The target is a HesB family protein from Coxiellaceae.

Target sequence: MTQAETIIEFTKAAYTHIQSLIKKRTEHSFFRLSIKKTGCSGYMYQPEIVENPKENDVLMKTAIGLSVAIDPKCLHMIKGTVVDYVKKDLGQYQLHFNNPNAIGACGCGESFHLKEE

Starting nanobody, numbered sequentially along the chain: DVQLVESGGGLVQPGGSLRLSCAASGRISSSNPMGWFRQAPGKEREFVVAISSKGTILDAVSLEGRFTISRDNAKNTVYLQINSLRPEDTAVYYCASSRELYDLLVNPGSGSVYWGQGTLVTVSS

Folding the sequences together gives this model.
Amino acid sequence: MTQAETIIEFTKAAYTHIQSLIKKRTEHSFFRLSIKKTGCSGYMYQPEIVENPKENDVLMKTAIGLSVAIDPKCLHMIKGTVVDYVKKDLGQYQLHFNNPNAIGACGCGESFHLKEE
Amino acid sequence: DVQLVESGGGLVQPGGSLRLSCAASGRISSSNPMGWFRQAPGKEREFVVAISSKGTILDAVSLEGRFTISRDNAKNTVYLQINSLRPEDTAVYYCASSRELYDLLVNPGSGSVYWGQGTLVTVSS
């Protein structure tokens, strides 16, 4: 599968999980992705469910219908990322970002927190 | 060898609607992302909307959903439906295509993006 036609892709597992979170808020909410600088690996993914995207966000509607808002400042960092929803070492499930632009993984992992559940 | 031909521009009243077309030919295929930009007088060219070959749509929040893109793969053509037209929508509208959706959004000035000649939309008050 080439990633040349899209910016970011979602597995079926990720889509299903994110859509369930969106439905808990409102049907018109967005999955918003941004990146925060941190001391562990230098960057942390900041996925969240928001009702209103920020003014300069890029809005993306995937072919299967997921509504996504992307912070334009992070586009170059996330290009080609496949978002998955996977079982971790202790049996919990969380979003996982398979990012071709990452030059190594911090042991901190890729945590996912909703600001407003 | 690569050609994007826009059509459908013209003079419209505020509150009206307009449908622009962009026919692609040459090395641009139905497997390439295509999109629309616009340039108002005295302003920089700005991204409006784009669509991938698989139906992924990119959109600008500031346009409030008034701009809808669609494509007809059989005709190798994309359309831009503009609703609830406002005087600030007056601009030359450009069709663009690239092998990557990312380049339309991030690197529109690069040599990897192909441009049409533009079609003028004027919204008179």
């Amino acid at each position: 599968m080439t990633q040349a036609e899209t910016i970011i892709e979602f597995t079926k597992a990720a889509y299903t999980h994110i859509q369930s979170l969106i439905k808990k808020r409102t049907e018109h909410s967005f999955f918003r992705l941004s990146i925060k600088k941190t001391g562990c690996s230098g960057y942390m993914y900041q996925p969240e469910i928001v009702e209103n995207p920020k003014e300069n966000d890029v809005l993306m509607k995937t072919a299967i219908g997921l509504s996504v808002a992307i912070d334009p400042k992070c586009l170059h960092m996330i290009k080609g990322t496949v978002v998955d929803y996977v079982k971790k070492d202790l049996g919990q499930y969380q979003l996982h970002f398979n990012n071709p632009n990452a030059i190594g993984a911090c042991g901190c992992g890729e945590s996912f927190h909703l600001k407003e559940e | 060898d690569v050609q994007l031909v826009e059509s459908g521009g013209g003079l419209v009243q505020p509150g009206g609607s307009l449908r622009l077309s962009c026919a692609a030919s040459g090395r641009i295929s139905s497997s390439n992302p295509m999109g629309w930009f616009r340039q108002a007088p005295g302003k920089e060219r700005e991204f409006v909307v784009a669509i991938s070959s698989k139906g992924t749509i990119l959109d600008a929040v500031s346009l409030e959903g008034r701009f809808t893109i669609s494509r007809d793969n059989a005709k190798n053509t994309v359309y831009l439906q503009i609703n609830s037209l406002r005087p600030e929508d007056t601009a030359v509208y450009y069709c663009a295509s690239s092998r990557e959706l990312y380049d339309l959004l991030v690197n529109p000035g690069s040599g990897s993006v192909y441009w049409g000649q533009g079609t003028l939309v004027t919204v008179s008050s």

All structures and binding outcomes here are computed predictions, with no measurements behind them.

The first step was L105P, whose predicted affinity came out far behind the starting design. Leu105, in CDR3, had rested against the target's Val58 and Leu75, and with proline no reliable binding pose emerged. Proline may have both shortened this hydrophobic reach and constrained the loop.

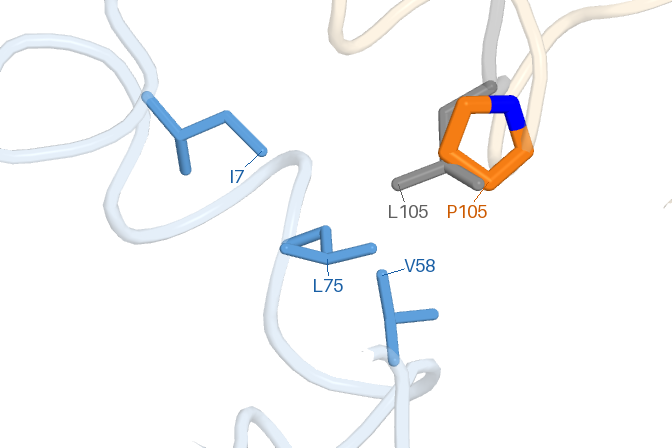
L105P near target Ile7, Val58 and Leu75, with the old side chain gray, the new one orange and target residues blue. These views use one predicted model apiece and draw its polar contacts as dashes; the description keeps to bonds found in a majority of the models.

For L101V+L105E, the predicted outcome was a large loss of affinity. The two CDR3 leucines had met target Thr6 and the Val58/Leu75 patch, respectively, and the variant could not be placed with confidence. A charge against that nonpolar patch was plausibly costly, though valine may have contributed.

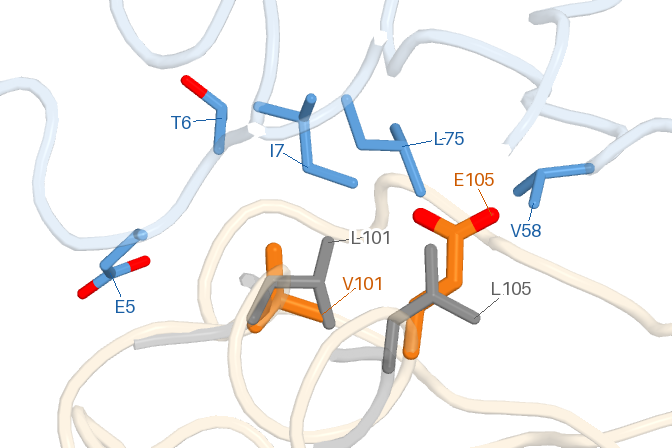
L101V+L105E overlaid on the earlier pose, near target Glu5, Thr6, Ile7, Val58 and Leu75.

Engineered into the baseline, still the starting design, D59Y tightened predicted binding. Asp59, in CDR2, had offered only a backbone hydrogen bond to target Leu59. Tyrosine kept it and laid its ring against target Leu59 and Met60, probably covering hydrophobic surface that aspartate had left unused. This variant became the baseline.

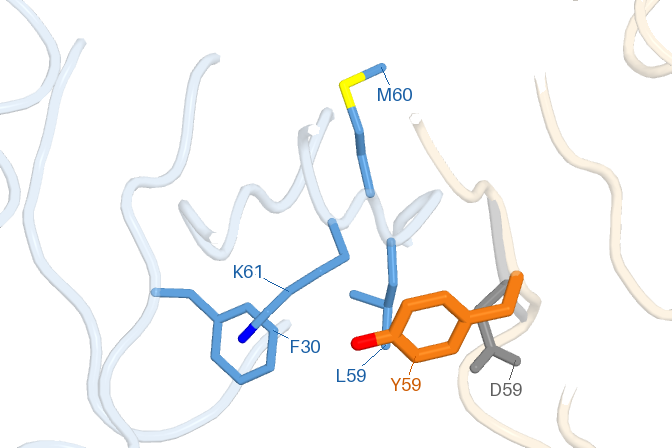
D59Y beside target Phe30, Leu59, Met60 and Lys61.

The predicted affinity of S52T+E100D fell far behind the baseline. Thr52 in CDR2 still touched target Glu5, and Asp100 in CDR3 kept the salt bridge to target Lys79 but lost Ala4. Nearby, binder Leu101 moved its backbone hydrogen bond from Glu5 to Ala4, Leu105 traded Val58 for Ile7, and Leu58 lost Ile7. These rearrangements suggested a poorer fit along the target's N-terminal segment.

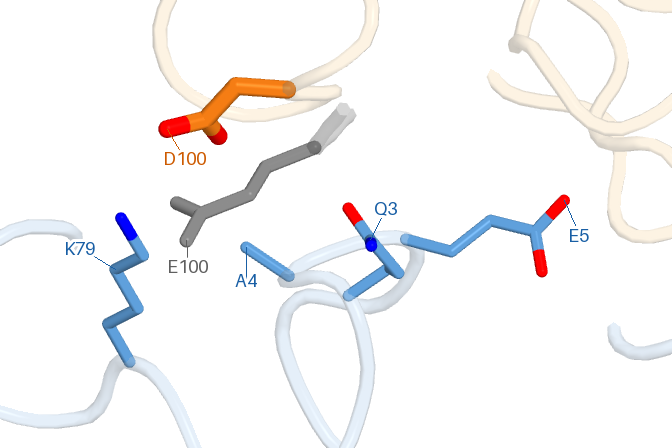
E100D near target Gln3, Ala4, Glu5 and Lys79.

For K54R, the prediction was essentially no change in affinity. Lys54, in CDR2, only grazed target Glu5 and Ala63. Arginine added an equally faint contact with Glu9 but no salt bridge, and was not kept.

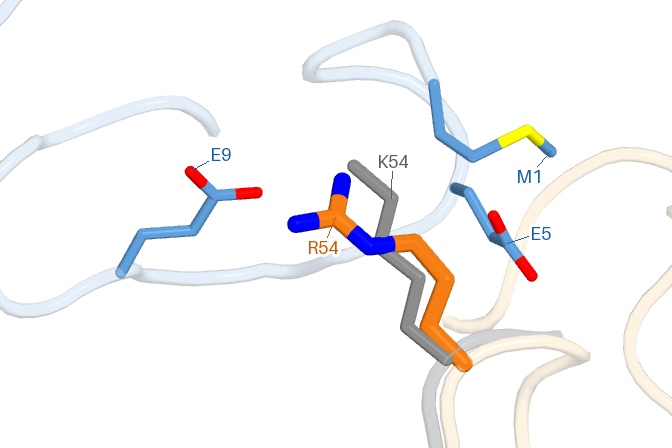
K54R near target Met1, Glu5 and Glu9.

Introduced alone, S52V loosened predicted binding. Ser52 had sat against target Glu5, whereas valine merely brushed Ile7, and the pose shifted. New hydrophobic contacts formed with target Val58 and Ile7, but binder Ser53 and Ile57 lost backbone hydrogen bonds to Glu5 and Lys61, and Tyr59 lost its packing against Leu59. Together with the threonine variant, this suggested little room for a branched side chain at position 52.

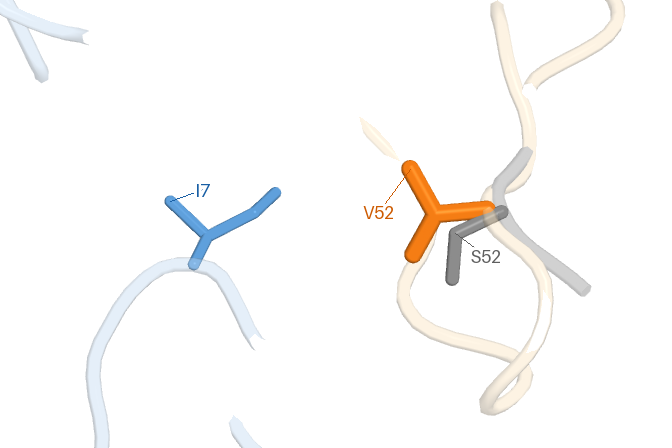
S52V near target Ile7, with the old binder overlaid on the new pose.

The modelled affinity of Y59I+L101I came out about even with the baseline. Ile59 retained the backbone bond and packing with target Leu59 but lost Met60, and Ile101 lacked leucine's backbone bond to target Glu5. New contacts may have compensated: binder Leu58 reached Val58, while framework Val61 touched Pro53 and formed a backbone bond with Asp57. The baseline stayed.

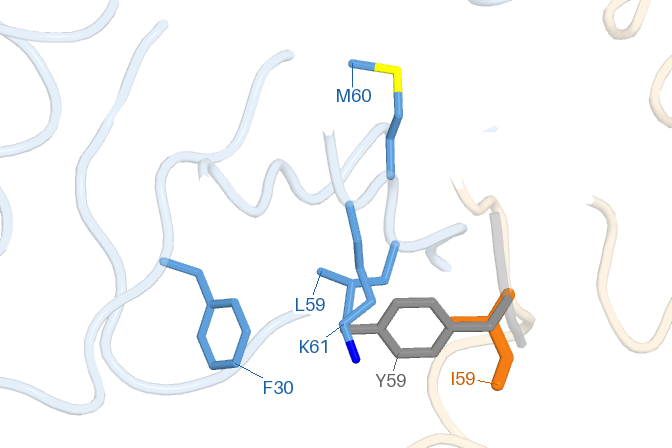
Y59I beside target Phe30, Leu59, Met60 and Lys61.

For E100S+L105Y, the predicted outcome was a gain of affinity. Ser100 gave up the contact with target Ala4 and the salt bridge to Lys79, settling against Glu5. Tyr105 met the same Val58/Leu75 patch as leucine, perhaps covering it more fully, and binder Leu58 gained contact with Val58. The salt bridge thus appeared dispensable, although neither substitution could be credited alone. Both were carried forward.

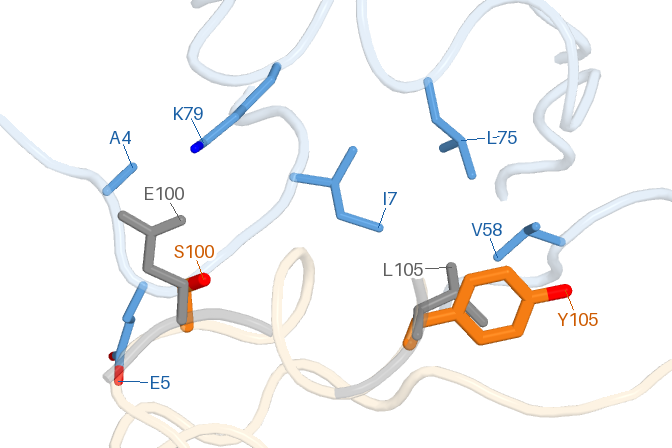
E100S+L105Y near target Ala4, Glu5, Ile7, Val58, Leu75 and Lys79.

Engineered into this new baseline, K54R left predicted binding about the same. Arginine again only skimmed target Glu5, Glu9 and Ala63, as might be expected at the rim of an interface, and lysine stayed.

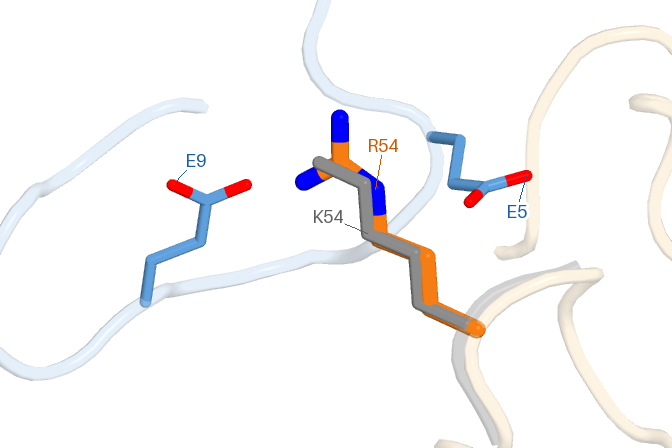
K54R near target Glu5 and Glu9.

The predicted affinity of Y59D+S100Y came out far behind. Asp59 kept its backbone bond but surrendered the packing against target Leu59 and Met60. Where Ser100 had fitted against target Glu5, tyrosine made only glancing contact with Gln3, Ala4 and Glu5, so its bulk apparently offered nothing in return.

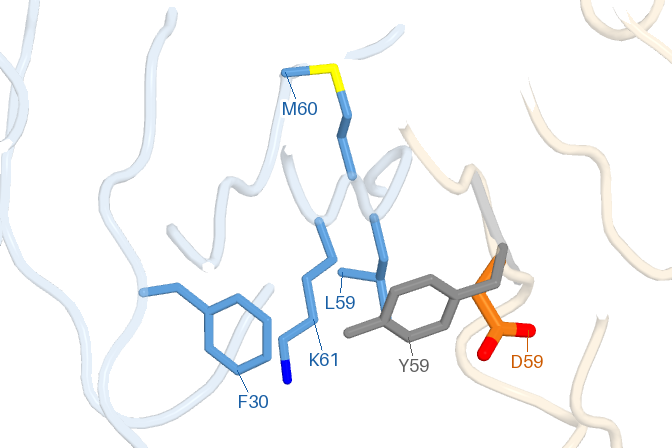
Y59D beside target Phe30, Leu59, Met60 and Lys61.

For the double reversion Y59D+Y105L, the prediction was a loss of affinity. Position 59 again stopped covering target Leu59 and Met60, Leu105 reached Val58 but not Leu75, and binder Leu58 lost Val58. Thinner hydrophobic coverage in both loops was the likely cause.

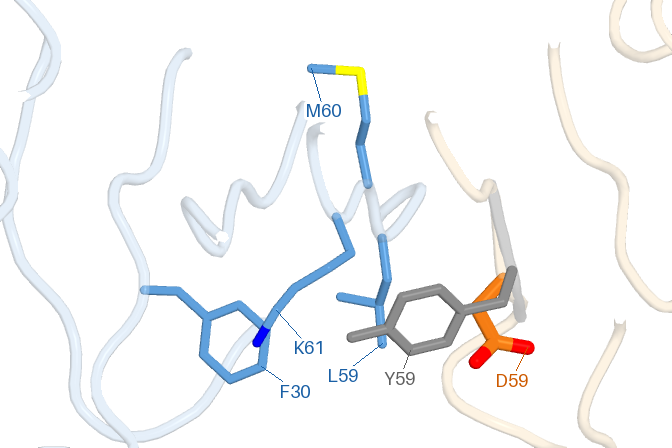
The Y59D reversion near target Phe30, Leu59, Met60 and Lys61.

Built into CDR2, T56H+L58E sharply loosened predicted binding. Thr56 had nestled against target Thr6, Met60 and Thr62, and Leu58 against Ile7, Val58 and Met60. The variant had no dependable pose. Burying glutamate among those nonpolar residues would be expected to hurt, and histidine may also have crowded its site.

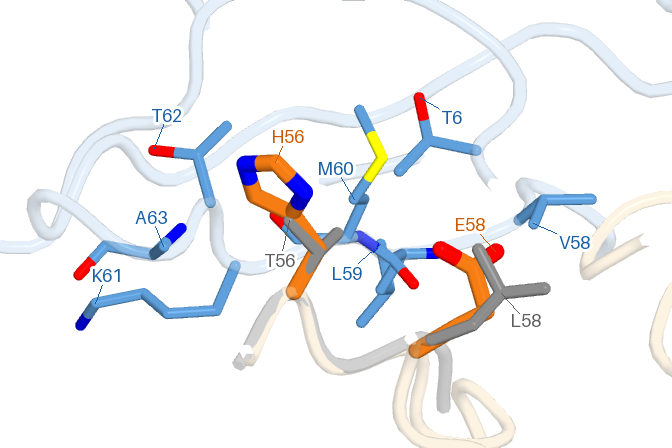
T56H+L58E overlaid on the earlier pose, near target Thr6 and the stretch from Val58 to Ala63.

The computed affinity of L58F+Y59F fell far behind the baseline. Both phenylalanines kept their predecessors' target partners, and only binder Ser100's contact with Glu5 disappeared. The contacts did not explain so large a drop, though a rigid ring at position 58 may have fitted less comfortably than leucine.

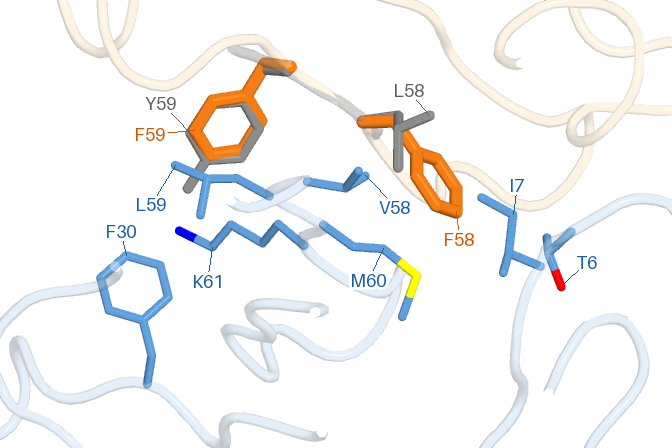
L58F+Y59F near target Thr6, Ile7, Phe30 and Val58 through Lys61.

For S98G+L101H, both in CDR3, the predicted outcome was a gain of affinity. Position 98 had no lasting target contact before or after, and His101 reproduced leucine's backbone bond to target Glu5 and packing against Thr6. The contacts left the gain unexplained. Glycine might have eased the loop's conformation, or histidine better suited its polar neighbors. The pair entered the baseline.

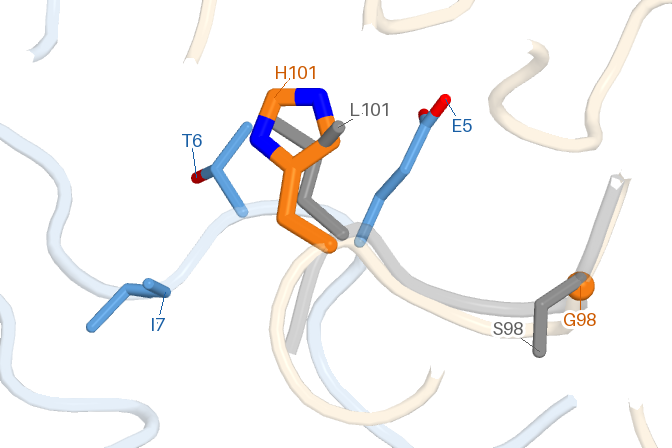
S98G+L101H near target Glu5, Thr6 and Ile7.

Engineered into that baseline, T56Y loosened predicted binding. Tyrosine kept threonine's contacts with target Thr6, Met60 and Thr62 and added packing against Glu9 and Ala63, while binder His101 gained a hydrogen bond to Thr6. However, threonine's hydrogen bond to the Ala63 backbone was lost, suggesting that a small, well-placed hydroxyl mattered more than added surface.

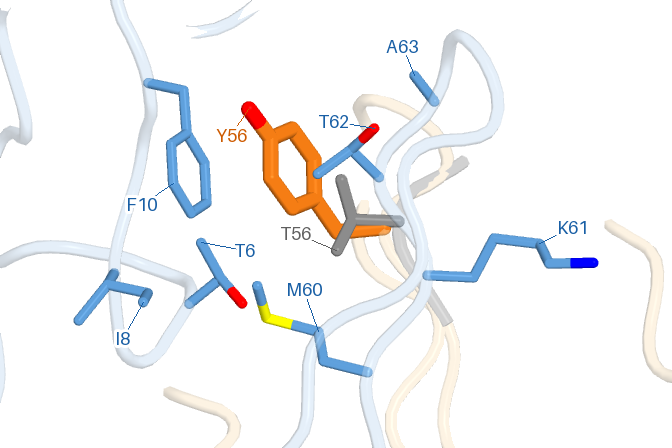
T56Y near target Thr6, Ile8, Phe10 and Met60 through Ala63.

The predicted affinity of P33L+D103N came out far behind. Pro33, in CDR1, had pressed against target Glu5, while Asp103, in CDR3, scarcely reached Gln3. No trustworthy pose remained. Replacing the compact proline seemed the likelier disruption, but the two were not tried separately.

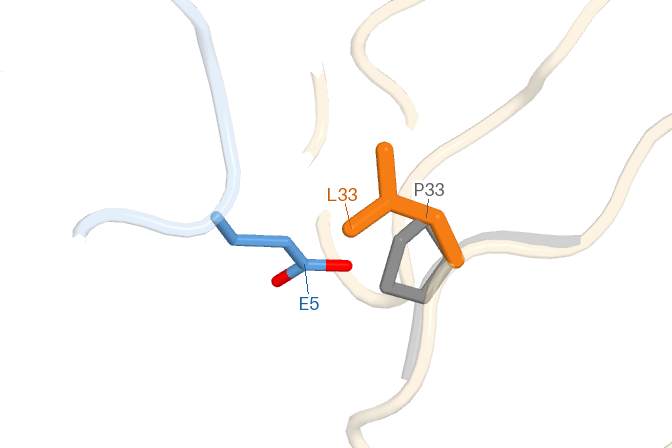
P33L overlaid on the earlier pose, beside target Glu5.

For Y59D+H101L, the predicted outcome was a loss of affinity. Leu101 made the same contacts with target Glu5 and Thr6 as histidine, whereas Asp59 again shed the packing against target Leu59 and Met60. This agreed with the earlier gain from D59Y alone and left histidine's own contribution unresolved.

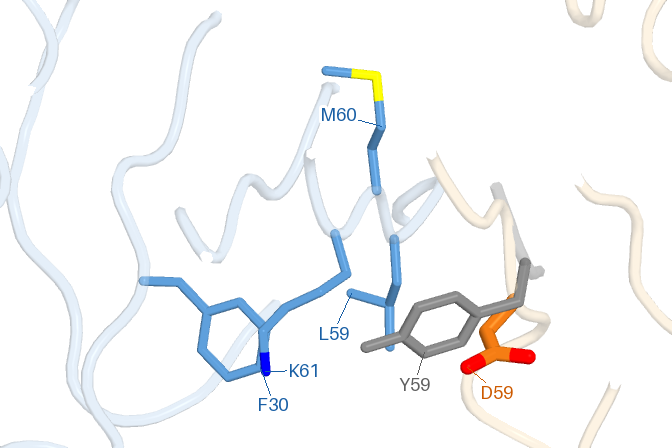
Y59D next to target Phe30, Leu59, Met60 and Lys61.

The best design overall carried D59Y+S98G+E100S+L101H+L105Y. It was predicted to bind far better than the starting nanobody, through a confidently modelled interface.

Final sequence: DVQLVESGGGLVQPGGSLRLSCAASGRISSSNPMGWFRQAPGKEREFVVAISSKGTILYAVSLEGRFTISRDNAKNTVYLQINSLRPEDTAVYYCASGRSHYDLYVNPGSGSVYWGQGTLVTVSS

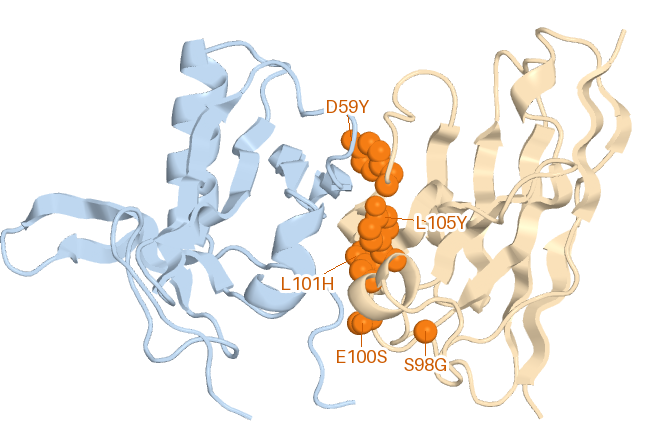
The final complex, with the target pale blue, the binder pale orange and side chains that differ from the start as orange spheres.

Against this target, the predictions favored backbone pairing reinforced by hydrophobic cover. In CDR2, binder Ile57 and Tyr59 formed backbone hydrogen bonds with target Lys61 and Leu59. Position 59 did better with a side chain able to cover nonpolar surface than with aspartate, and tyrosine there was the only gain traced to a single substitution. Leucine at 58 suited target Ile7, Val58 and Met60, while threonine at 56 supplied a hydrogen bond to the Ala63 backbone.

Around target Glu5, the models favored compact binder residues: Pro33, Ser52, the hydrogen-bonding Ser53, and Ser100, which also bonded to Gln3 in the final design. His101, adopted together with Gly98, held Glu5 through its backbone. Two CDR3 tyrosines completed the interface, with Tyr105 covering target Val58 and Leu75, and Tyr102, which was never varied, lying against Leu75, His76 and Lys79.

The predictions argued against proline at 105, branching at 52 and bulk at 56. Less directly, since these came in pairs, they disfavored acidic residues at 58 or 105, a ring at 58, and larger side chains at 33 or 100. Arginine at 54 brought no predicted benefit, and a salt bridge to target Lys79 was not required.